Q: The target is an FkbM family methyltransferase from Helicobacter, with this sequence: MAISKEFKGEKMQKETLLEYLQRKIKRQRGDYKNKILFSQRILNPYLKVKYRFSKDYKNALAMQLDLIENAIVDPNGIGGINLKLHNAHVPKRYYDIFYRIFREMGGGNPKITIDCGAHAGLVTDLLLDCGAVVHLFEPNDILFPILQNKYKNNKNVILHKAALSNKDGKAKFMLNDSISQGNRLDSSGDYNEGYDEYYEVEVIDLVRYINENILNTNDRIYFLKLDIEGAEFDIIDKIIETKLYEKIDYIACETHERYFIDGKNKITNLKRLIKEHNINNILLDWI

The starting minibinder is: GDEDEERALREYERALDSLGRLVQDLLNDSSLFKSIEEFDRAFDRAMDNVIRSHANLVRELRRSR

The two are predicted to dock like this:
Amino acid sequence: MAISKEFKGEKMQKETLLEYLQRKIKRQRGDYKNKILFSQRILNPYLKVKYRFSKDYKNALAMQLDLIENAIVDPNGIGGINLKLHNAHVPKRYYDIFYRIFREMGGGNPKITIDCGAHAGLVTDLLLDCGAVVHLFEPNDILFPILQNKYKNNKNVILHKAALSNKDGKAKFMLNDSISQGNRLDSSGDYNEGYDEYYEVEVIDLVRYINENILNTNDRIYFLKLDIEGAEFDIIDKIIETKLYEKIDYIACETHERYFIDGKNKITNLKRLIKEHNINNILLDWI
Amino acid sequence: GDEDEERALREYERALDSLGRLVQDLLNDSSLFKSIEEFDRAFDRAMDNVIRSHANLVRELRRSR
């Protein structure tokens, strides 16, 4: 982070941006945290029982202010990484993976990673800060131009406006709520047939893409995120069948079994297959 | 009801997220803000929203008992 950057037209001789922000956070912490912390001390046992509020932090605001302050003090180090981990809602059990990527960044070797279902790019931002090259996939007509503009000058991001599956093709995506709704591949007209609006997306066979575009010039992939609203089962099956998981250090997946009538059977069978093959790097609890 | 409580909790969580993402945006690209004063106003608004949504959550939890 370029802390020394000046806002246009003003010199920072009076105070650096970092020093100013540190002072602002310290004052806000005193004024708001004490008031909210007292209230949360009274109510936290109740919240814990009612909502299973079992986080290590007893005050969510205090935790957020700590993350912000640490990021301001150490924006290019672990402080910045921790804020981005939190903002991307990365589950805490995955934090060590990102710390490992970040520690190895100083070795000069780019880490190849894949962000399937990039949405607003929060995970891609985190991976880039850790020193990775990111192959990004997002089929959404509203989100993709935003991502394209966001990363237009960053050669460490390879963008694809495409959905992913175990085979190449085309699919229809329905216009539901283009930002807040998961769009799914059409498997049997499973989108609402009453919709008057849809758009066509390219579908890429992820395993084929990896073999042809990544592993032809690289030995390994460090991190693969699968969060693509229902195609995960078919893709993971193909990854296992082709033994591609042996070339990927970590595969993190939200399986979206709720989209299938037999979803419980699907997830149970997948977990059995993973165990039978002694696979330790396919993690099905992303989220 | 339970729906009101859950909505209040989601609003509080979104307010916390917005505060954190605002700072992340500044640290990633300070040119998103015309001046430090513009950032200050945005930060104060985000912080006020956290305080208000927390108070609303507390209120909904009391009403449900």
């Amino acid at each position: 982070m370029a802390i020394s950057k000046e806002f246009k037209g003003e010199k920072m001789q009076k105070e650096t941006l970092l020093e100013y922000l540190q002072r602002k956070i310290k004052r806000q912490r005193g004024d708001y945290k004490n008031k909210i912390l007292f209230s949360q001390r009274i109510l936290n046992p109740y919240l814990k029982v009612k909502y299973r509020f079992s986080k290590d932090y007893k005050n969510a605001l205090a935790m957020q202010l700590d993350l912000i302050e640490n990021a301001i003090v150490d924006p290019n180090g672990i402080g910045g990484i921790n804020l981005k981990l939190h903002n991307a809602h990365v589950p805490k059990r995955y934090y060590d993976i990102f710390y490992r990527i970040f520690r190895e960044m100083g070795g000069g070797n780019p880490k190849i990673t894949i962000d399937c279902g990039a949405h607003a790019g929060l995970v891609t931002d985190l991976l880039l800060d850790c020193g990775a090259v990111v192959h990004l996939f997002e089929p959404n007509d509203i989100l993709f131009p935003i991502l394209q503009n966001k990363y237009k000058n960053n050669k460490n991001v390879i963008l694809h406006k495409a959905a992913l599956s175990n085979k190449d093709g085309k699919a229809k995506f329905m216009l539901n709520d283009s930002i807040s709704q998961g769009n799914r591949l059409d498997s049997s007209g499973d989108y609402n047939e009453g919709y008057d609006e849809y758009y066509e997306v390219e579908v890429i066979d992820l395993v084929r893409y990896i073999n042809e575009n990544i592993l032809n010039t690289n030995d390994r992939i460090y991190f693969l995120k699968l969060d693509i609203e229902g195609a995960e089962f078919d893709i993971i099956d193909k990854i296992i069948e082709t033994k591609l998981y042996e070339k990927i250090d970590y595969i993190a997946c939200e399986t979206h079994e709720r989209y299938f009538i037999d979803g419980k059977n699907k997830i149970t069978n997948l977990k059995r297959l993973i165990k039978e093959h002694n696979i330790n790097n396919i993690l099905l609890d992303w989220i | 009801g339970d729906e009101d409580e859950e909505r209040a909790l989601r609003e509080y969580e979104r307010a916390l997220d917005s505060l954190g993402r605002l700072v992340q945006d500044l640290l990633n690209d300070s040119s998103l803000f015309k001046s430090i004063e513009e950032f200050d106003r945005a930060f104060d608004r985000a912080m006020d929203n956290v305080i208000r949504s927390h108070a609303n959550l507390v209120r909904e939890l009391r009403r449900s008992r």

A: All structures and binding changes discussed here are computed predictions, and none is confirmed by measurement.

Q: Would D2I be expected to hurt how this binder sticks to the target?

A: No, it is predicted to have no real effect. Neither Asp2 nor Ile2, at the start of the binder's first helix, keeps a lasting contact with the target. The starting design remains the incumbent, the best so far and the basis for the next candidate.

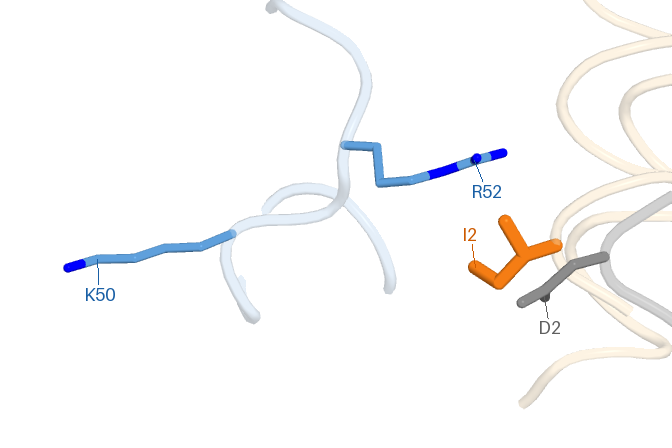
D2I near target Lys50 and Arg52, with the old side chain gray, the new one orange and target residues blue. Throughout, dashed lines are the polar contacts of just the one model drawn; some don't hold up in repeat predictions, and the text doesn't count them.

Q: Is the L19Y candidate predicted to be a stronger binder?

A: No, a far weaker one. Leu19, in the binder's first helix, rests against target Ile68, whereas the tyrosine cannot be placed reliably. Its larger, polar-tipped ring may not fit there, though no dependable contacts support that reading. Leu19 stays.

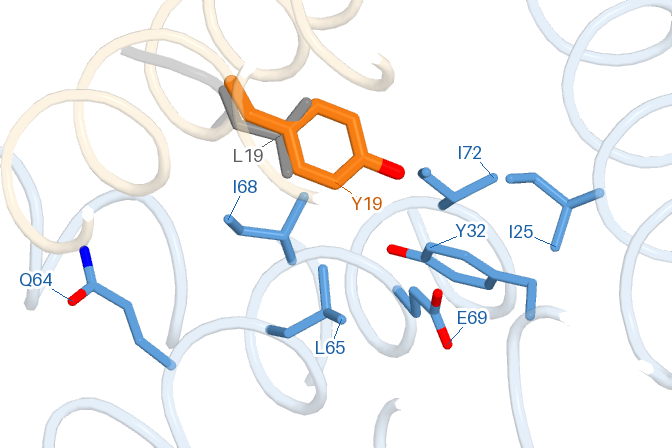
L19Y with target Ile25, Leu65, Ile68 and Ile72.

Q: Is predicted binding gained or reduced with F43W?

A: Gained. Phe43, in the binder's second helix, lies against target Lys24, Ile25 and Gln28. Tryptophan keeps those neighbours, reaches target Leu65 and Ile68, and hydrogen-bonds to Gln28. Binder Tyr12 also picks up target Tyr57. The larger ring probably fills this mostly hydrophobic site better, and it carries an NH donor that phenylalanine lacks. This candidate becomes the incumbent.

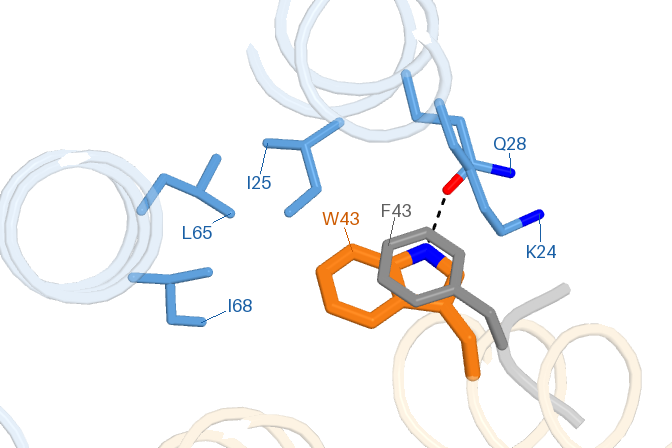
F43W with target Lys24, Ile25, Gln28, Leu65 and Ile68.

Q: Does M47F sacrifice predicted binding strength?

A: No, computed strength improves. One turn further along the second helix, binder Met47 touches target Tyr32 and Leu61, while phenylalanine meets Gln28, Tyr32 and Leu65. A rigid aromatic ring plausibly sits better beside Tyr32 than a flexible chain does.

The binder also shifts, so the benefit may not be wholly local. Its Glu13, Leu27 and Phe39 gain target Tyr51, Pro75 and Leu17, respectively, while its Leu9, Tyr12 and Trp43 lose packing against target Phe53, Tyr57 and Gln28. M47F is carried forward with F43W.

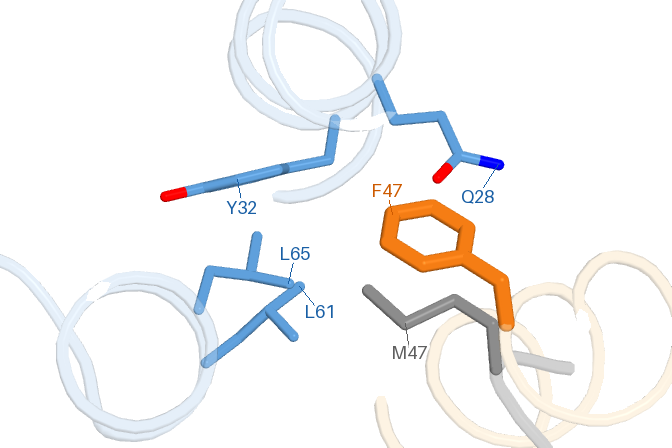
M47F with target Gln28, Tyr32, Leu61 and Leu65.

Q: Is modelled binding enhanced by D17V?

A: No, it is predicted to diminish. Asp17, in the binder's first helix, hydrogen-bonds to target Tyr51. Valine's side chain cannot, and it only grazes target Gln64, Asn87 and His89. Binder Glu13 loses Tyr51 too. New contacts elsewhere, including a salt bridge from binder Asp2 to target Lys50, apparently fail to compensate. Asp17 stays.

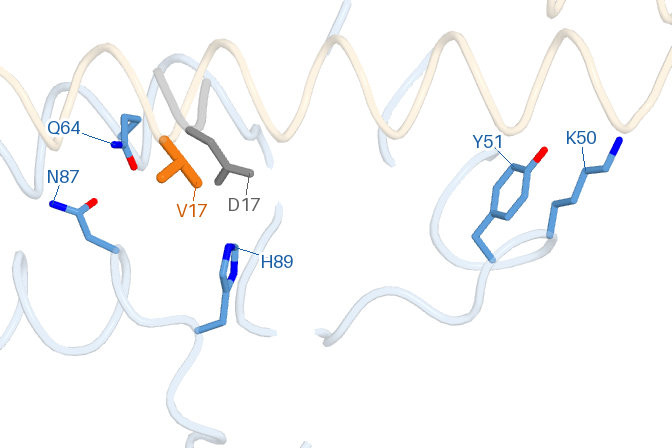
D17V with target Tyr51, Gln64, Asn87 and His89.

Q: Could L27N weaken the interaction with the target?

A: Yes, it is expected to weaken it. Leu27, late in the binder's first helix, nestles among target Leu18, Ala71 and Pro75. Asparagine instead hydrogen-bonds to the backbone of Ala71, with its own backbone bonding to target Lys14. These polar links seem a poor exchange for covering a hydrophobic patch, and the incumbent stands.

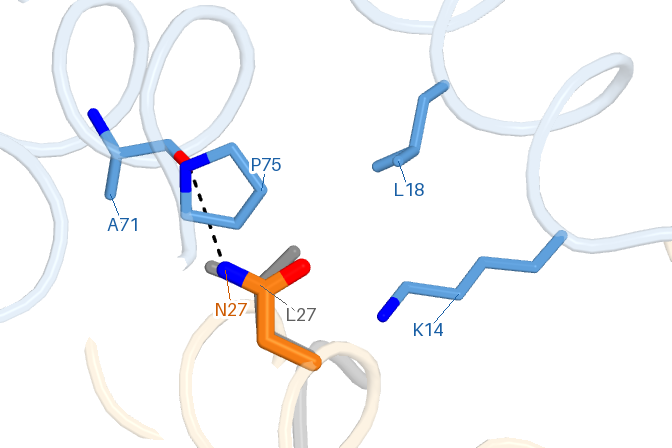
L27N with target Lys14, Leu18, Ala71 and Pro75.

Q: Would L61I hurt the binder's predicted hold on the target?

A: No, no real effect is expected. Binder Leu61, near the end of the second helix, only brushes target Leu43, while isoleucine settles against Leu43 and Tyr46. The closer contact brings no clear advantage, so the substitution is not kept.

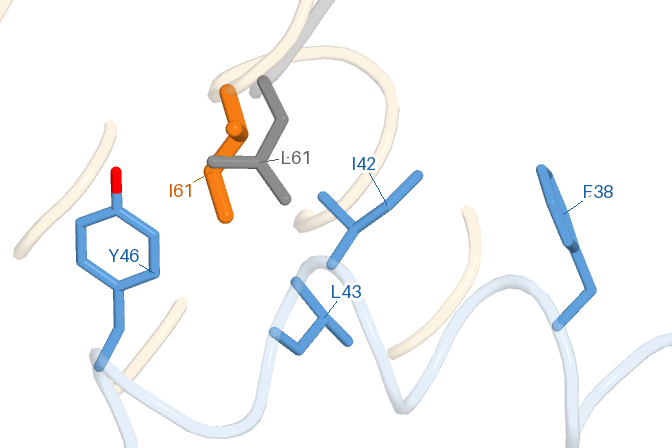
L61I with target Phe38, Ile42, Leu43 and Tyr46.

Q: Is the F47Y candidate modelled as a stronger binder?

A: No, it is predicted to bind about as well. Binder Phe47 contacts target Gln28, Tyr32 and Leu65. Tyrosine lies against target Gln28 and Leu61 and hydrogen-bonds to the Gln28 backbone. The site appears to accept either ring, with no net reward for the hydroxyl. Phe47 stays.

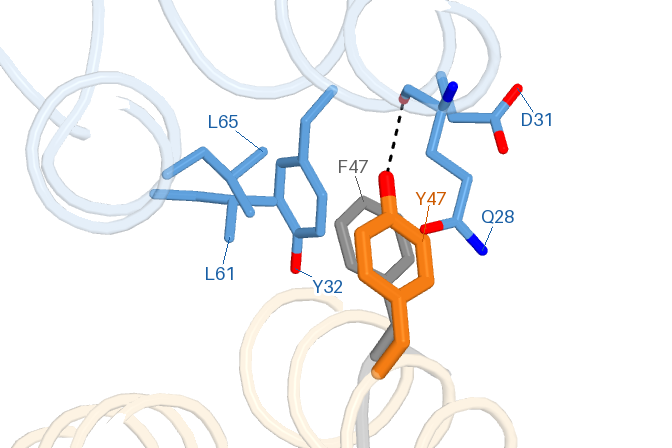
F47Y with target Gln28, Tyr32, Leu61 and Leu65.

Q: Is computed binding gained or reduced with L9E?

A: Neither; the prediction is about unchanged. Leu9, early in the binder's first helix, touches target Tyr46 and Leu47, whereas glutamate lies against target Lys50. Binder Asp17 gains a salt bridge to target Arg52, and binder Leu57 loses target Leu43. Gains and losses may cancel, and the incumbent keeps Leu9.

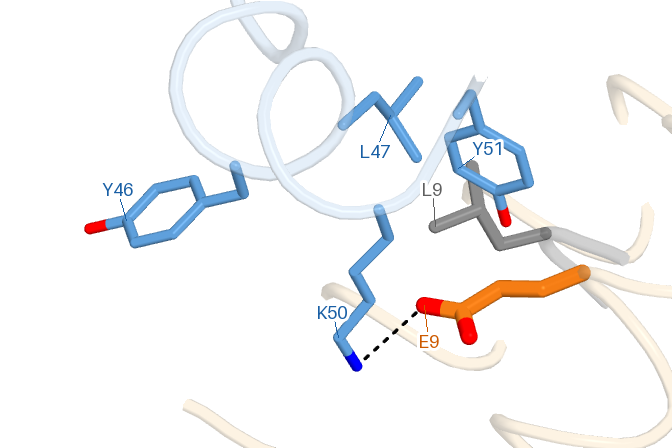
L9E with target Tyr46, Leu47, Lys50 and Tyr51.

Q: Does Q24R sacrifice modelled binding strength?

A: Yes, predicted strength is sacrificed. Gln24, in the binder's first helix, leans on target Lys84 and hydrogen-bonds to target Asn87 and Asp125. Arginine makes only glancing contact in that area, and binder Phe39 loses target Leu17. Glutamine's neutral amide can both donate and accept hydrogen bonds, which probably suits this spot better than a longer, positive side chain beside Lys84. Gln24 stays.

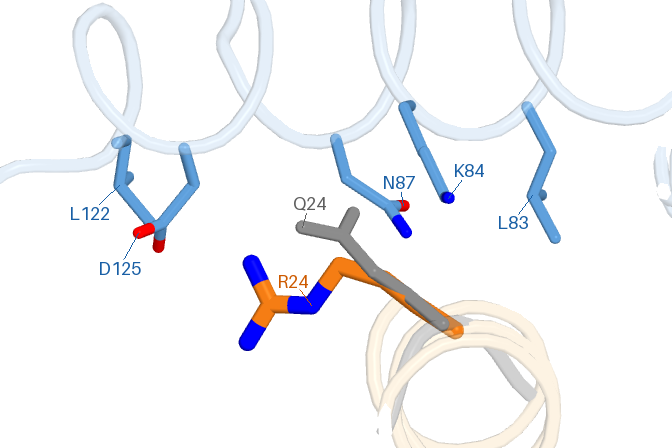
Q24R with target Leu83, Lys84, Asn87, Leu122 and Asp125.

Q: Is predicted binding enhanced by F47N?

A: No, it is computed to be greatly diminished. Binder Asn47 still touches target Gln28 and Tyr32, and even hydrogen-bonds to both, but lacks the ring's contact with target Leu65. The binder shifts: despite some new contacts, its Glu13, Val23 and Leu27 lose target Tyr51, Leu83 and Pro75, respectively. Taken with methionine and tyrosine, this suggests that aromatic bulk matters more here than hydrogen bonding. Phe47 is retained.

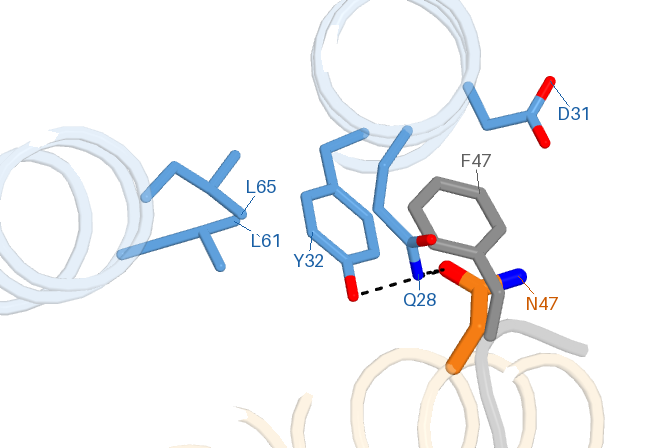
F47N with target Gln28, Tyr32, Leu61 and Leu65.

Q: Could E13W weaken the modelled interaction?

A: Unlikely; it is predicted to stay similar. Glu13, in the binder's first helix, rests against target Tyr51, while tryptophan finds no stable partner. Elsewhere, binder Arg65 gains target Tyr46. The glutamate contact seems dispensable, and added bulk offers little without a surface to cover. The incumbent is unchanged.

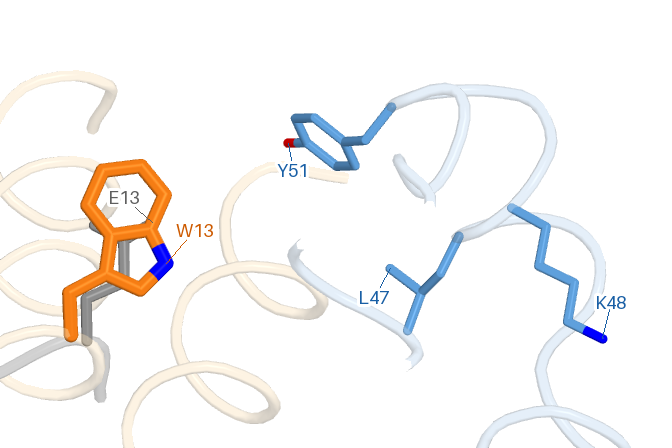
E13W with target Leu47, Lys48 and Tyr51.

Q: Would L27K hurt how the binder sticks?

A: Yes, it's predicted to hurt. Binder Lys27 keeps leucine's contact with target Pro75, hydrogen-bonds to its backbone and forms a salt bridge with target Asp129. However, it gives up target Leu18 and Ala71 and brings its positive charge close to target Lys84. As with asparagine, lost hydrophobic packing is the likely cost, perhaps compounded here by repulsion. Leu27 stays.

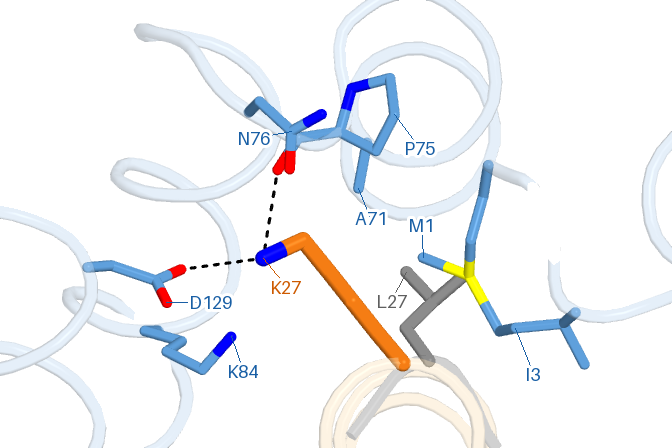
L27K with target Ala71, Pro75, Lys84 and Asp129.

Q: Is the R21L candidate expected to be a stronger binder?

A: Yes, it is predicted to be stronger. Arg21, in the binder's first helix, lies against target Asn87 and hydrogen-bonds to that residue's backbone and to target His89. Leucine drops those bonds, stays against Asn87 and reaches target Leu122. The nonpolar contact may be worth more than bonds from a flexible, charged side chain that water already solvates well. This candidate becomes the incumbent.

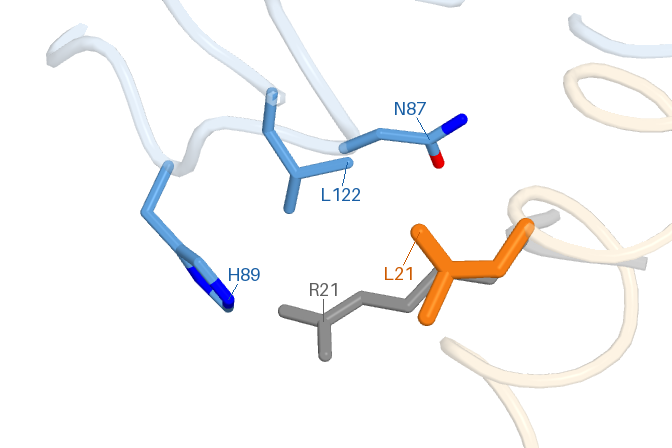
R21L with target Asn87, His89 and Leu122.

Q: Is predicted binding gained or reduced with L16I?

A: Neither; it is computed to be much the same. In the binder's first helix, both isomers touch target Ala60 and Leu61 and make a backbone hydrogen bond to target Gln64. Isoleucine trades packing against target Tyr51 for Gln64, while binder Tyr12 and His54 lose their respective links to target Leu47 and Ser39. The preserved hydrophobic contact apparently suffices. Leu16 stays.

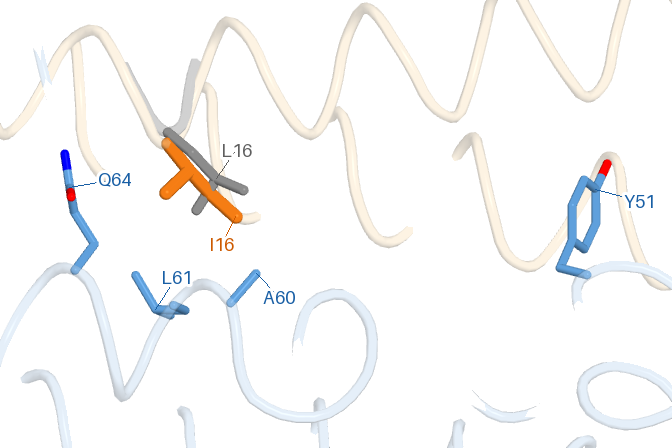
L16I with target Tyr51, Ala60, Leu61 and Gln64.

Q: Does W43F sacrifice computed binding strength?

A: Yes, predicted strength falls. Restoring binder Phe43 keeps contact with target Lys24, Ile25 and Gln28, but forfeits target Leu21, Leu65 and Ile68 and the hydrogen bond to Gln28. Binder Leu26 and Leu27 also lose target Leu18, and Leu27 loses its backbone bond to target Lys14. Tryptophan's reach thus seems to matter even alongside the later substitutions, and Trp43 stays.

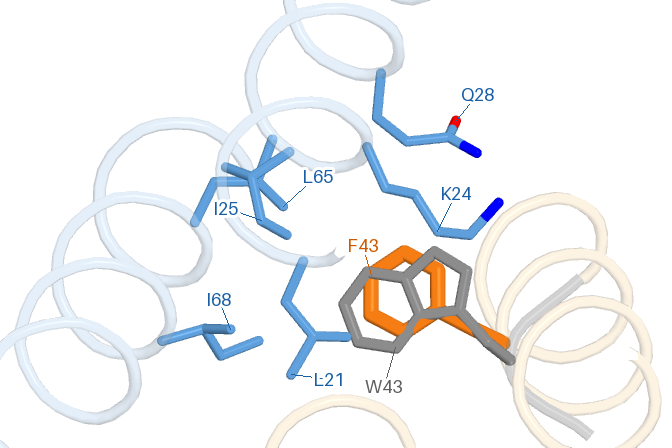
W43F with target Leu21, Lys24, Ile25, Gln28, Leu65 and Ile68.

Q: Which design comes out best overall?

A: The one carrying F43W, M47F and R21L. It is predicted to bind far better than the starting design, and its interface is modelled with confidence. Its sequence is: GDEDEERALREYERALDSLGLLVQDLLNDSSLFKSIEEFDRAWDRAFDNVIRSHANLVRELRRSR

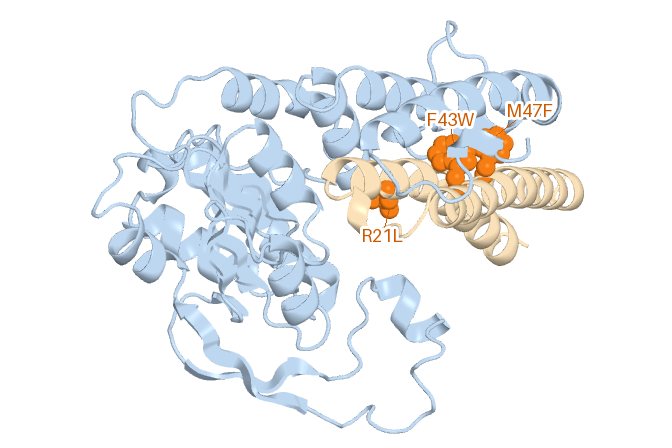
The final complex, with the target pale blue, the binder pale orange and the side chains changed by R21L, F43W and M47F as orange spheres.

Q: What does this target want from a binder?

A: The predictions favor aromatic side chains on the binder's second helix: tryptophan at 43, spanning target Leu21, Ile25, Leu65 and Ile68 while bonding to Gln28, and phenylalanine or tyrosine at 47, beside target Gln28. On the first helix, they favor leucine at 21, reaching target Leu122, and at 27, covering target Leu18, Ala71 and Pro75. Leucine or isoleucine serves at binder position 16.

They also favor keeping well-matched polar residues: binder Asp17 against target Tyr51, and binder Gln24 against target Asn87 and Asp125. Binder positions 2, 9, 13 and 61 tolerate the one substitution tried at each.

In the binder, the predictions argue against tyrosine at 19, asparagine at 47, asparagine or lysine at 27, valine at 17 and arginine at 24. Where a candidate gives up hydrophobic packing at 27 or the aromatic ring at 47, new polar bonds do not make up the predicted loss.